A glutamate sat near the middle of this site, exposed on a helix with a second glutamate right beside it, and three neighbouring residues of the starting nanobody all bonded to it. The target was the MafI family immunity protein from Pseudomonas sp. M47T1, and the two chains were as follows.

Target sequence: MTVYDKIVLTFGRKFEGRLLPEILEGAMNYVGHGEARLAFEILCDHIAEHDVVITLAEYNEAIILAEEMGSNFEELPFVYIRKNLVVD

Starting nanobody: QVQLQESGGGLVQPGGSLRLSCAASGSTFSNFLMGWYRQDPGKGRELVALISKKGTTDYAGSVKGRFTISRDNAKNTVYLEMSSLKPEDTAVYYCNAQRLTEDGDLEEFWGQGTQVTVSS

The predicted pose of the binder on its target:
């Protein structure tokens, strides 16, 4: 298990109760297959698609994770995610 | 331990410009996601602009096209260039720094804030 596997799993667990369990598990299953970046990218897609309300801290963590794992920021749905941002 | 010190706030007329600076000390500046936030009295802090360690920027819709965030890693300083200022931009502006530690924990540091007032 890489450091990013742990970080992505921990990040994903924050959305228990805000995403349906089967949707969240479906994304997080990719971590166990060595696809932590893909898991993260799918999770971001779900957060945007389901209008999940997220905190500023969670949004900032997602920005950092995208950069650390080499995701293309412009292909991720951050413009949609931040529409449901709340101040923590 | 990172310490952040904002400067450059003040009183300006509508349509005017200001440049905010945030100097960081106590750690390597280049590894941080840097940001500017602002707060009206009685409200929470809202995101204004972010700049990643690789220079990727993100802006609140209300300031996009008017504000520019930049960083100078050699000077351990992040800047917010504000133009076409409006009374709605009146707030205390805070510098923020965040990073993931080697253990995967999120570290976060705040400055003390600098007042920007846009008034006739």
């Amino acid at each position: 298990m890489t450091v990013y596997d742990k970080i992505v799993l921990t990040f994903g667990r924050k959305f228990e109760g805000r995403l349906l369990p089967e949707i969240l598990e479906g994304a997080m299953n990719y971590v166990g297959h060595g696809e932590a970046r893909l898991a993260f990218e799918i999770l971001c897609d779900h957060i945007a698609e389901h209008d999940v309300v997220i905190t500023l801290a969670e949004y900032n963590e997602a920005i950092i994770l995208a950069e650390e794992m080499g995701s293309n920021f412009e292909e991720l749905p951050f413009v949609y995610i931040r529409k449901n941002l709340v101040v923590d | 331990q990172v310490q952040l010190q904002e400067s450059g706030g003040g009183l300006v007329q509508p349509g005017g410009s200001l440049r905010l600076s945030c100097a960081a000390s106590g750690s390597t500046f280049s590894n941080f996601l840097m940001g500017w936030y602002r707060q009206d009295p009685g409200k929470g802090r809202e995101l204004v602009a972010l700049i990643s360690k690789k220079g990727t920027t993100d802006y609140a819709g209300s300031v996009k096209g008017r504000f520019t965030i930049s960083r100078d890693n050699a000077k351990n300083t992040v800047y917010l260039e504000m133009s076409s200022l409006k009374p709605e931009d009146t707030a205390v502006y805070y510098c923020n720094a965040q990073r993931l530690t080697e253990d995967g924990d999120l570290e976060e540091f705040w400055g003390q804030g600098t007042q920007v007032t846009v008034s006739s």

Numbering ran sequentially along each chain, so the nanobody numbers are not a standard antibody scheme. That glutamate was target Glu67, and its neighbour was Glu68. Around them lay a greasy helical face with Ile7, Ile63, Ile64 and Leu65, the aromatic rings of Tyr59 and Phe73, and the polar Asn60. Nothing in this talk was measured: a model produced both the structures and the judgements of binding, and whether any of these nanobodies truly binds is unknown.

The first candidate put leucine in place of Asp58 in CDR2. The aspartate had hydrogen-bonded to target Tyr59, packed against Phe73 and formed a salt bridge with Arg82. Predicted affinity was far lower, and the parent sequence stayed as it was. The model could not place leucine with any confidence. A likely reason is that leucine has no charge to offer Arg82.

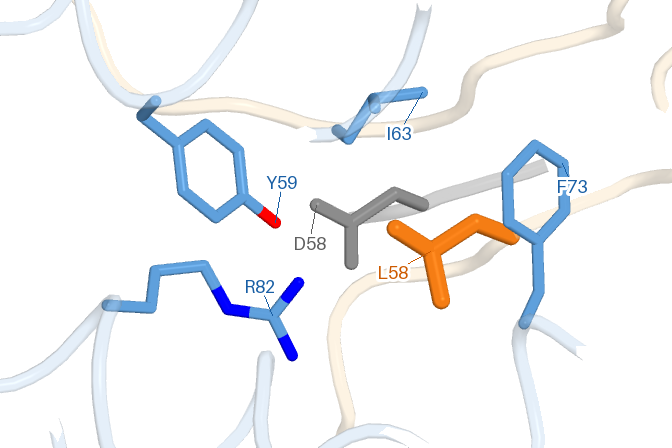
Leucine in place of binder Asp58, with the old side chain in gray, the new one in orange and target residues Tyr59, Ile63, Phe73 and Arg82 in blue. In every panel, a dashed line is a polar contact in that particular model; a bond that most other predictions lack is treated as absent in the text.

The next candidate carried two CDR2 mutations, arginine for Ser52 and arginine for Lys54. Ser52 had hydrogen-bonded to target Glu67; Lys54 had packed on the same glutamate and bonded to it through its backbone. Together the mutations were expected to reduce affinity greatly, and they were dropped. No reliable placement emerged for either arginine. Opposite charge alone evidently did not secure a good fit, perhaps because two such large side chains crowded the spot.

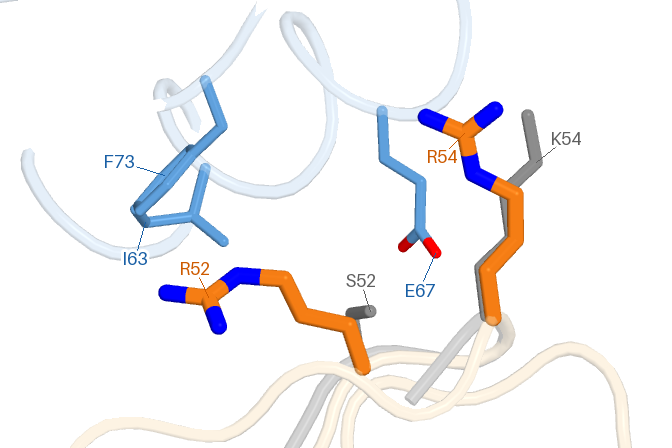
Arginine in place of binder Ser52 and Lys54, near target residues Ile63, Glu67 and Phe73.

In CDR3, isoleucine then replaced Leu106, which had only grazed target Ala57 and Ile64. Predicted affinity was essentially unchanged, so leucine was kept. The isoleucine packed against Glu61, and framework Leu47 picked up contact with Tyr59, while Leu100 lost its contact with Ile64. The two side chains are similar in size and greasiness, which probably explains the draw.

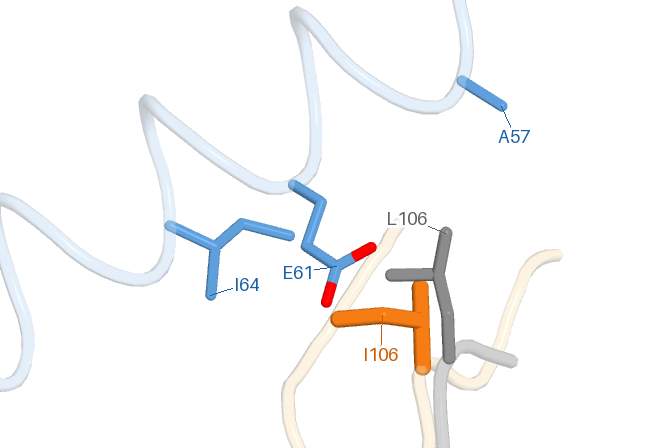
Isoleucine in place of binder Leu106, near target residues Ala57, Glu61 and Ile64.

Also in CDR3, alanine took the place of Leu100, whose side chain had rested among target Ile7, Ile64 and Leu65. This mutation was expected to reduce affinity, and the parent sequence held. The alanine had no dependable modelled position. Its small side chain probably gave up much of the greasy contact that leucine had supplied.

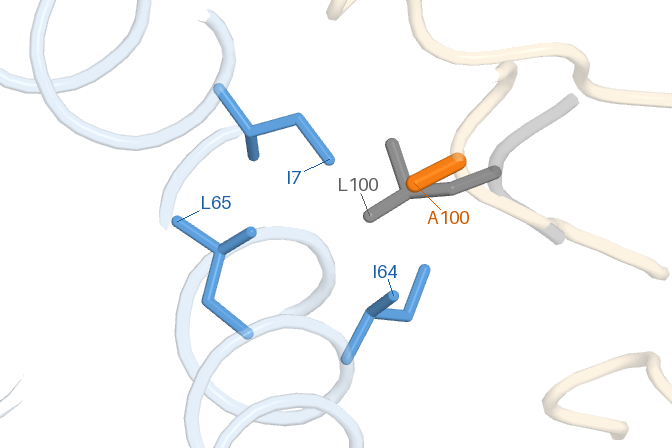
Alanine in place of binder Leu100, near target residues Ile7, Ile64 and Leu65.

Threonine in place of Ser52 came next, at the CDR2 position that had hydrogen-bonded to target Glu67. Predicted affinity was higher, and threonine entered the parent sequence. It kept the hydrogen bond and also packed against Glu67. The extra methyl group, added without losing the hydroxyl, plausibly accounts for the gain.

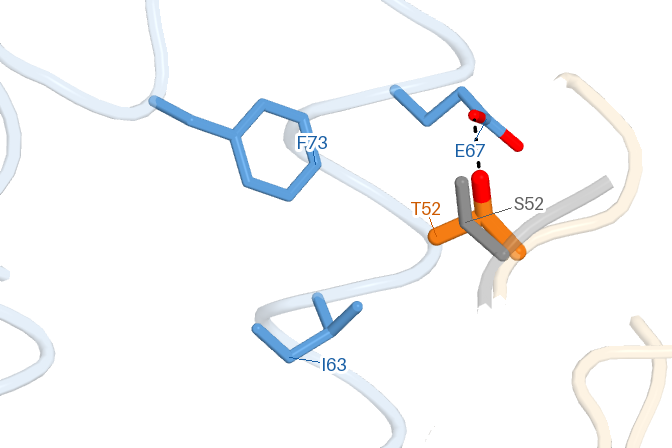
Threonine in place of binder Ser52, near target residues Ile63, Glu67 and Phe73.

With Thr52 in place, aspartate was tried for Thr56, a CDR2 residue that packed on target Phe73. Predicted affinity barely moved, and Thr56 stayed. Aspartate still touched Phe73, while binder Lys53 newly packed on Glu67 and Asp58 on Tyr59. Those added contacts brought no predicted benefit, and the model's picture does not say why.

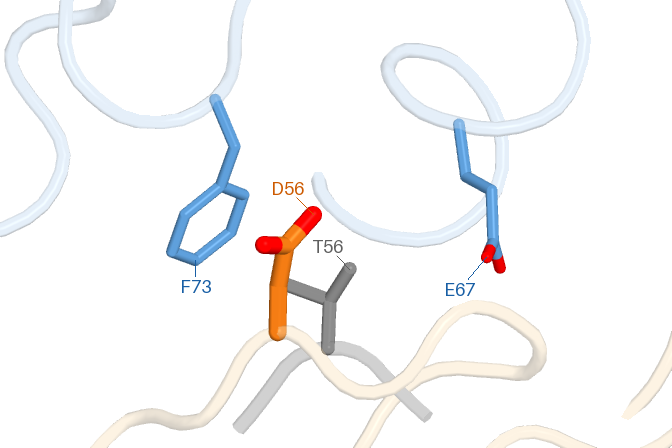
Aspartate in place of binder Thr56, near target residues Glu67 and Phe73.

Another CDR2 pair followed: alanine for Lys53 and isoleucine for Thr56. Lys53 had made a salt bridge with target Glu68 and a backbone hydrogen bond to Glu67; Thr56 had packed on Phe73. The pair was expected to enhance affinity, and both mutations were carried forward. Ala53 kept the backbone bond but lost the salt bridge, Ile56 still packed on Phe73, and binder Asp103 gained a salt bridge with target Lys6. A greasier partner for the phenylalanine may have helped, though this candidate could not separate the two mutations.

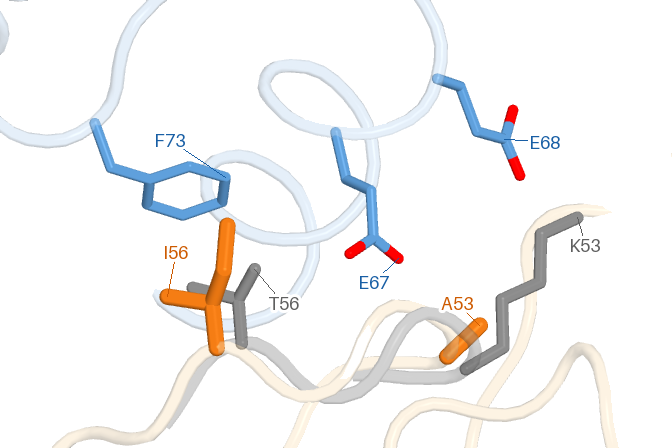
Alanine in place of binder Lys53 and isoleucine in place of Thr56, near target residues Glu67, Glu68 and Phe73.

Isoleucine was then placed at Thr101 in CDR3, where the threonine had just brushed target Ile7. Predicted affinity held level, and threonine remained. The isoleucine made no lasting contact with the target, so its added greasiness probably had nothing to work on.

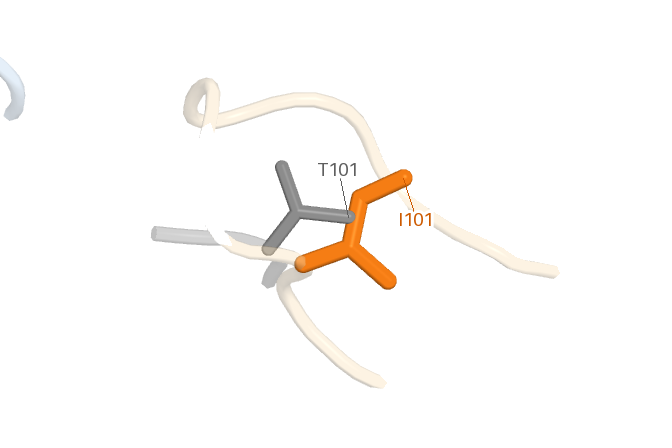
Isoleucine in place of binder Thr101, with no target residue close enough to be drawn.

One candidate joined threonine for Leu33 in CDR1 with asparagine for Thr101. Leu33 had packed on target Asn60, Ile63 and Ile64; Thr101 had only a glancing touch on Ile7. Predicted affinity dropped sharply, and neither mutation was kept. Thr33 held on to Ile64 alone, Asn101 found no stable partner, and the salt bridge between Asp103 and Lys6 disappeared, although binder Leu50 gained Ile63. The smaller, more polar residue at 33 may have weakened the greasy contact, but the two changes were never split.

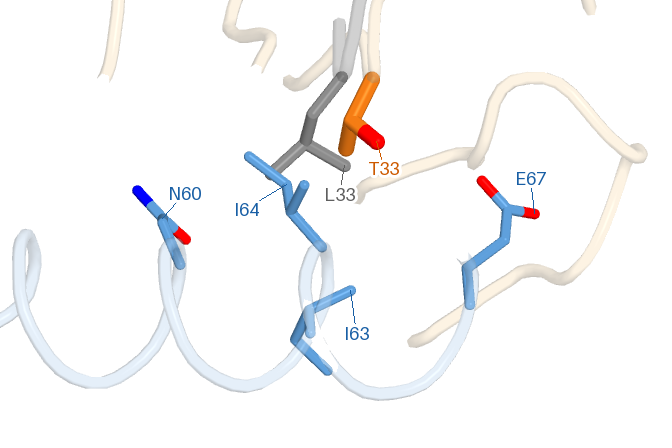
Threonine in place of binder Leu33 and asparagine in place of Thr101, near target residues Asn60, Ile63, Ile64 and Glu67.

Back in CDR2, methionine replaced Leu50 and phenylalanine replaced Thr52. Leu50 had lightly touched target Tyr59 and Asn60, whereas Thr52 both packed on and hydrogen-bonded to Glu67. The double mutation was expected to reduce affinity severely, and the parent sequence was unchanged. Neither new side chain could be positioned reliably. Phenylalanine cannot replace threonine's hydroxyl, which may be part of the loss, but the share due to methionine is unknown.

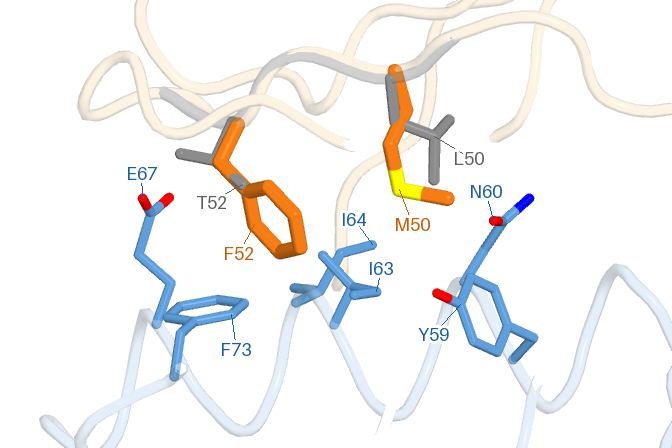
Phenylalanine in place of binder Thr52 and methionine in place of Leu50, laid onto the earlier design's pose near target residues Tyr59, Asn60, Ile63, Ile64, Glu67 and Phe73.

Isoleucine for Phe29 in CDR1 was paired with tyrosine for Leu106 in CDR3. Phe29 had no steady contact with the target; Leu106 packed on target Ala57 and Glu61. Predicted affinity was higher, and both mutations joined the parent sequence. Tyr106 packed on Glu61 and Ile64, Ile29 still touched nothing steadily, and Leu100 exchanged Ile64 and Leu65 for Ile7. The broad ring at 106 may have helped, but the contribution at 29 was not tested separately.

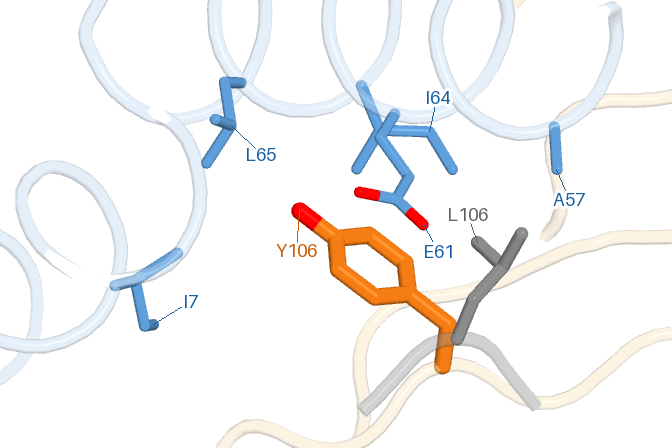
Tyrosine in place of binder Leu106, near target residues Ile7, Ala57, Glu61, Ile64 and Leu65.

Two more CDR3 mutations arrived together, proline for Arg99 and serine for Gly104. The arginine had skimmed target Ile64, and the glycine Ile7. Predicted affinity was much lower, and both were discarded. The model gave no trustworthy position for either residue. Since the old contacts were so slight, a disturbed loop shape is a reasonable guess, proline being rigid and glycine unusually flexible.

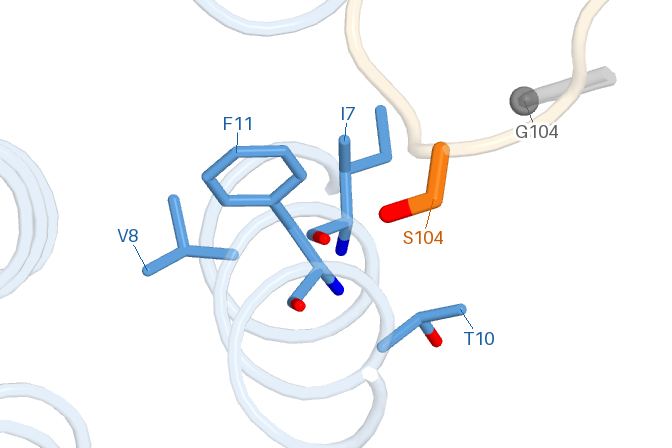
Serine in place of binder Gly104, laid onto the earlier design's pose near target residues Ile7, Val8, Thr10 and Phe11.

Leucine for Lys54 was next combined with threonine for Tyr106. Lys54 had packed on and backbone-bonded to target Glu67; Tyr106 had packed on Glu61 and Ile64. The combination was expected to reduce affinity heavily, and the parent sequence stood. Leu54 kept both kinds of contact with Glu67, but Thr106 scarcely reached Glu61, and the whole pose shifted. Losing the large ring may have mattered, as may losing the lysine's charge.

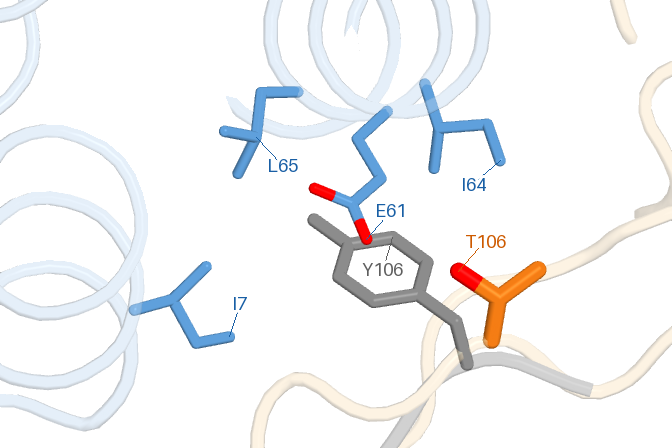
Threonine in place of binder Tyr106, near target residues Ile7, Glu61, Ile64 and Leu65.

Lysine was then returned to position 53 in place of Ala53, which had bonded to target Glu67 through its backbone. Predicted affinity was about even, and alanine stayed. The backbone bond persisted and the salt bridge with Glu68 came back, yet without visible profit. An exposed salt bridge often gains little, because both charges must give up water.

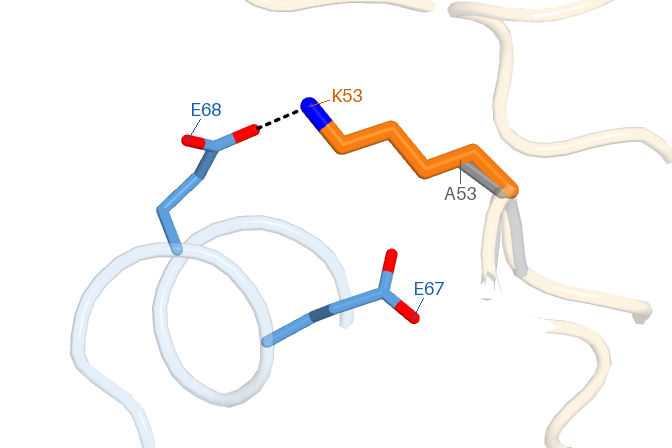
Lysine in place of binder Ala53, near target residues Glu67 and Glu68.

At position 98 in CDR3, alanine replaced glutamine, which had hydrogen-bonded to target Asn60 and packed on Ile64. This mutation was expected to enhance affinity, and it was carried forward. Ala98 itself hardly met the target, but Leu100 moved back onto Ile64 and Leu65, and Leu47 reached Leu85. The smaller side chain may have left room for that greasy packing.

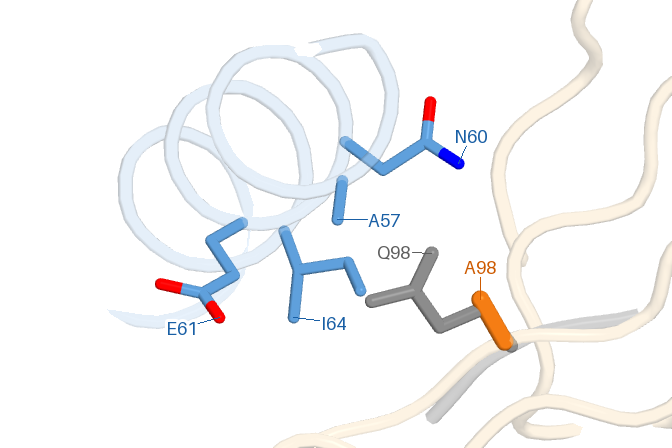
Alanine in place of binder Gln98, near target residues Ala57, Asn60, Glu61 and Ile64.

Asparagine was also tried for Leu33, the CDR1 residue packed on target Asn60, Ile63 and Ile64. Predicted affinity was lower, and leucine was retained. Asn33 kept only Ile64, and framework Tyr37 lost its hydrogen bond to Asn60, though Tyr106 gained Ile64. A polar side chain probably suited the isoleucines less well.

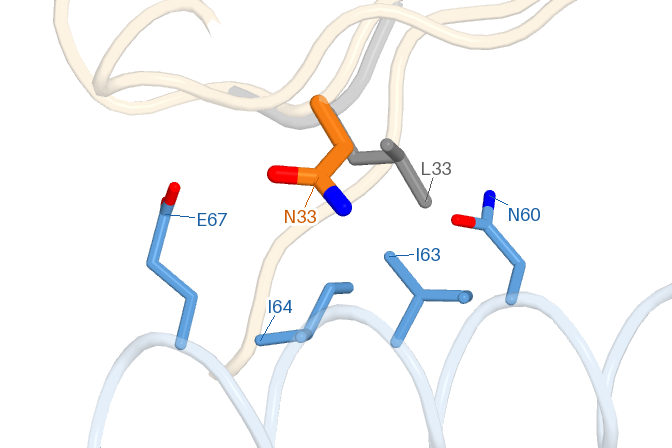
Asparagine in place of binder Leu33, near target residues Asn60, Ile63, Ile64 and Glu67.

The best design overall was therefore the parent sequence with Ala98, which also carried Ile29, Thr52, Ala53, Ile56 and Tyr106. Its predicted affinity was far higher than the starting nanobody's.

Final nanobody: QVQLQESGGGLVQPGGSLRLSCAASGSTISNFLMGWYRQDPGKGRELVALITAKGITDYAGSVKGRFTISRDNAKNTVYLEMSSLKPEDTAVYYCNAARLTEDGDYEEFWGQGTQVTVSS

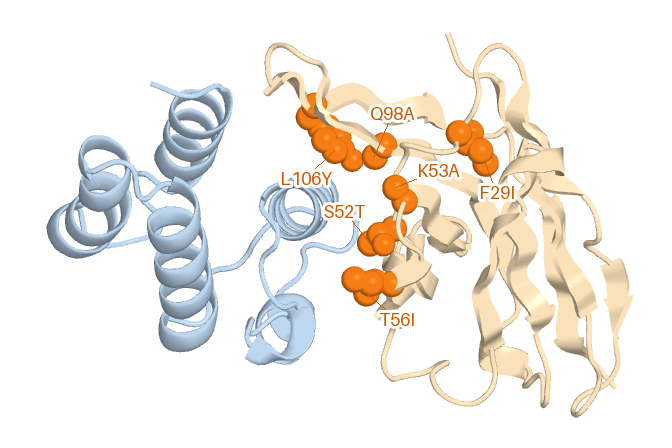
The whole final complex, with the target in pale blue, the binder in pale orange and the side chains that differ from the start as orange spheres.

What, then, did the predictions favor for this target? They favored leucine at 33 and 100 against the isoleucine-rich face; polar or smaller replacements there lowered predicted affinity. At 58 they favored aspartate, which faced Tyr59 and Arg82, over leucine. At 52 a small side chain with a hydroxyl suited Glu67, threonine more than serine, while arginine and phenylalanine fared badly, though only in pairs. Lysine at 54 was safest left alone, with the same caution about pairs.

Isoleucine at 56 looked good against Phe73, and since lysine and alanine at 53 later came out level, it probably carried much of that pair's gain. Tyrosine at 106, which in the final model packed on Ala57, Asn60 and Glu61 and hydrogen-bonded to Asn60, appeared favorable, with some doubt because Ile29 came with it. Alanine at 98 showed that a lost hydrogen bond can be worth accepting when neighbours pack better. The things to avoid were trimming the greasy contacts, removing the charge at 58, counting on an extra salt bridge to Glu68, and changing Arg99 and Gly104 together.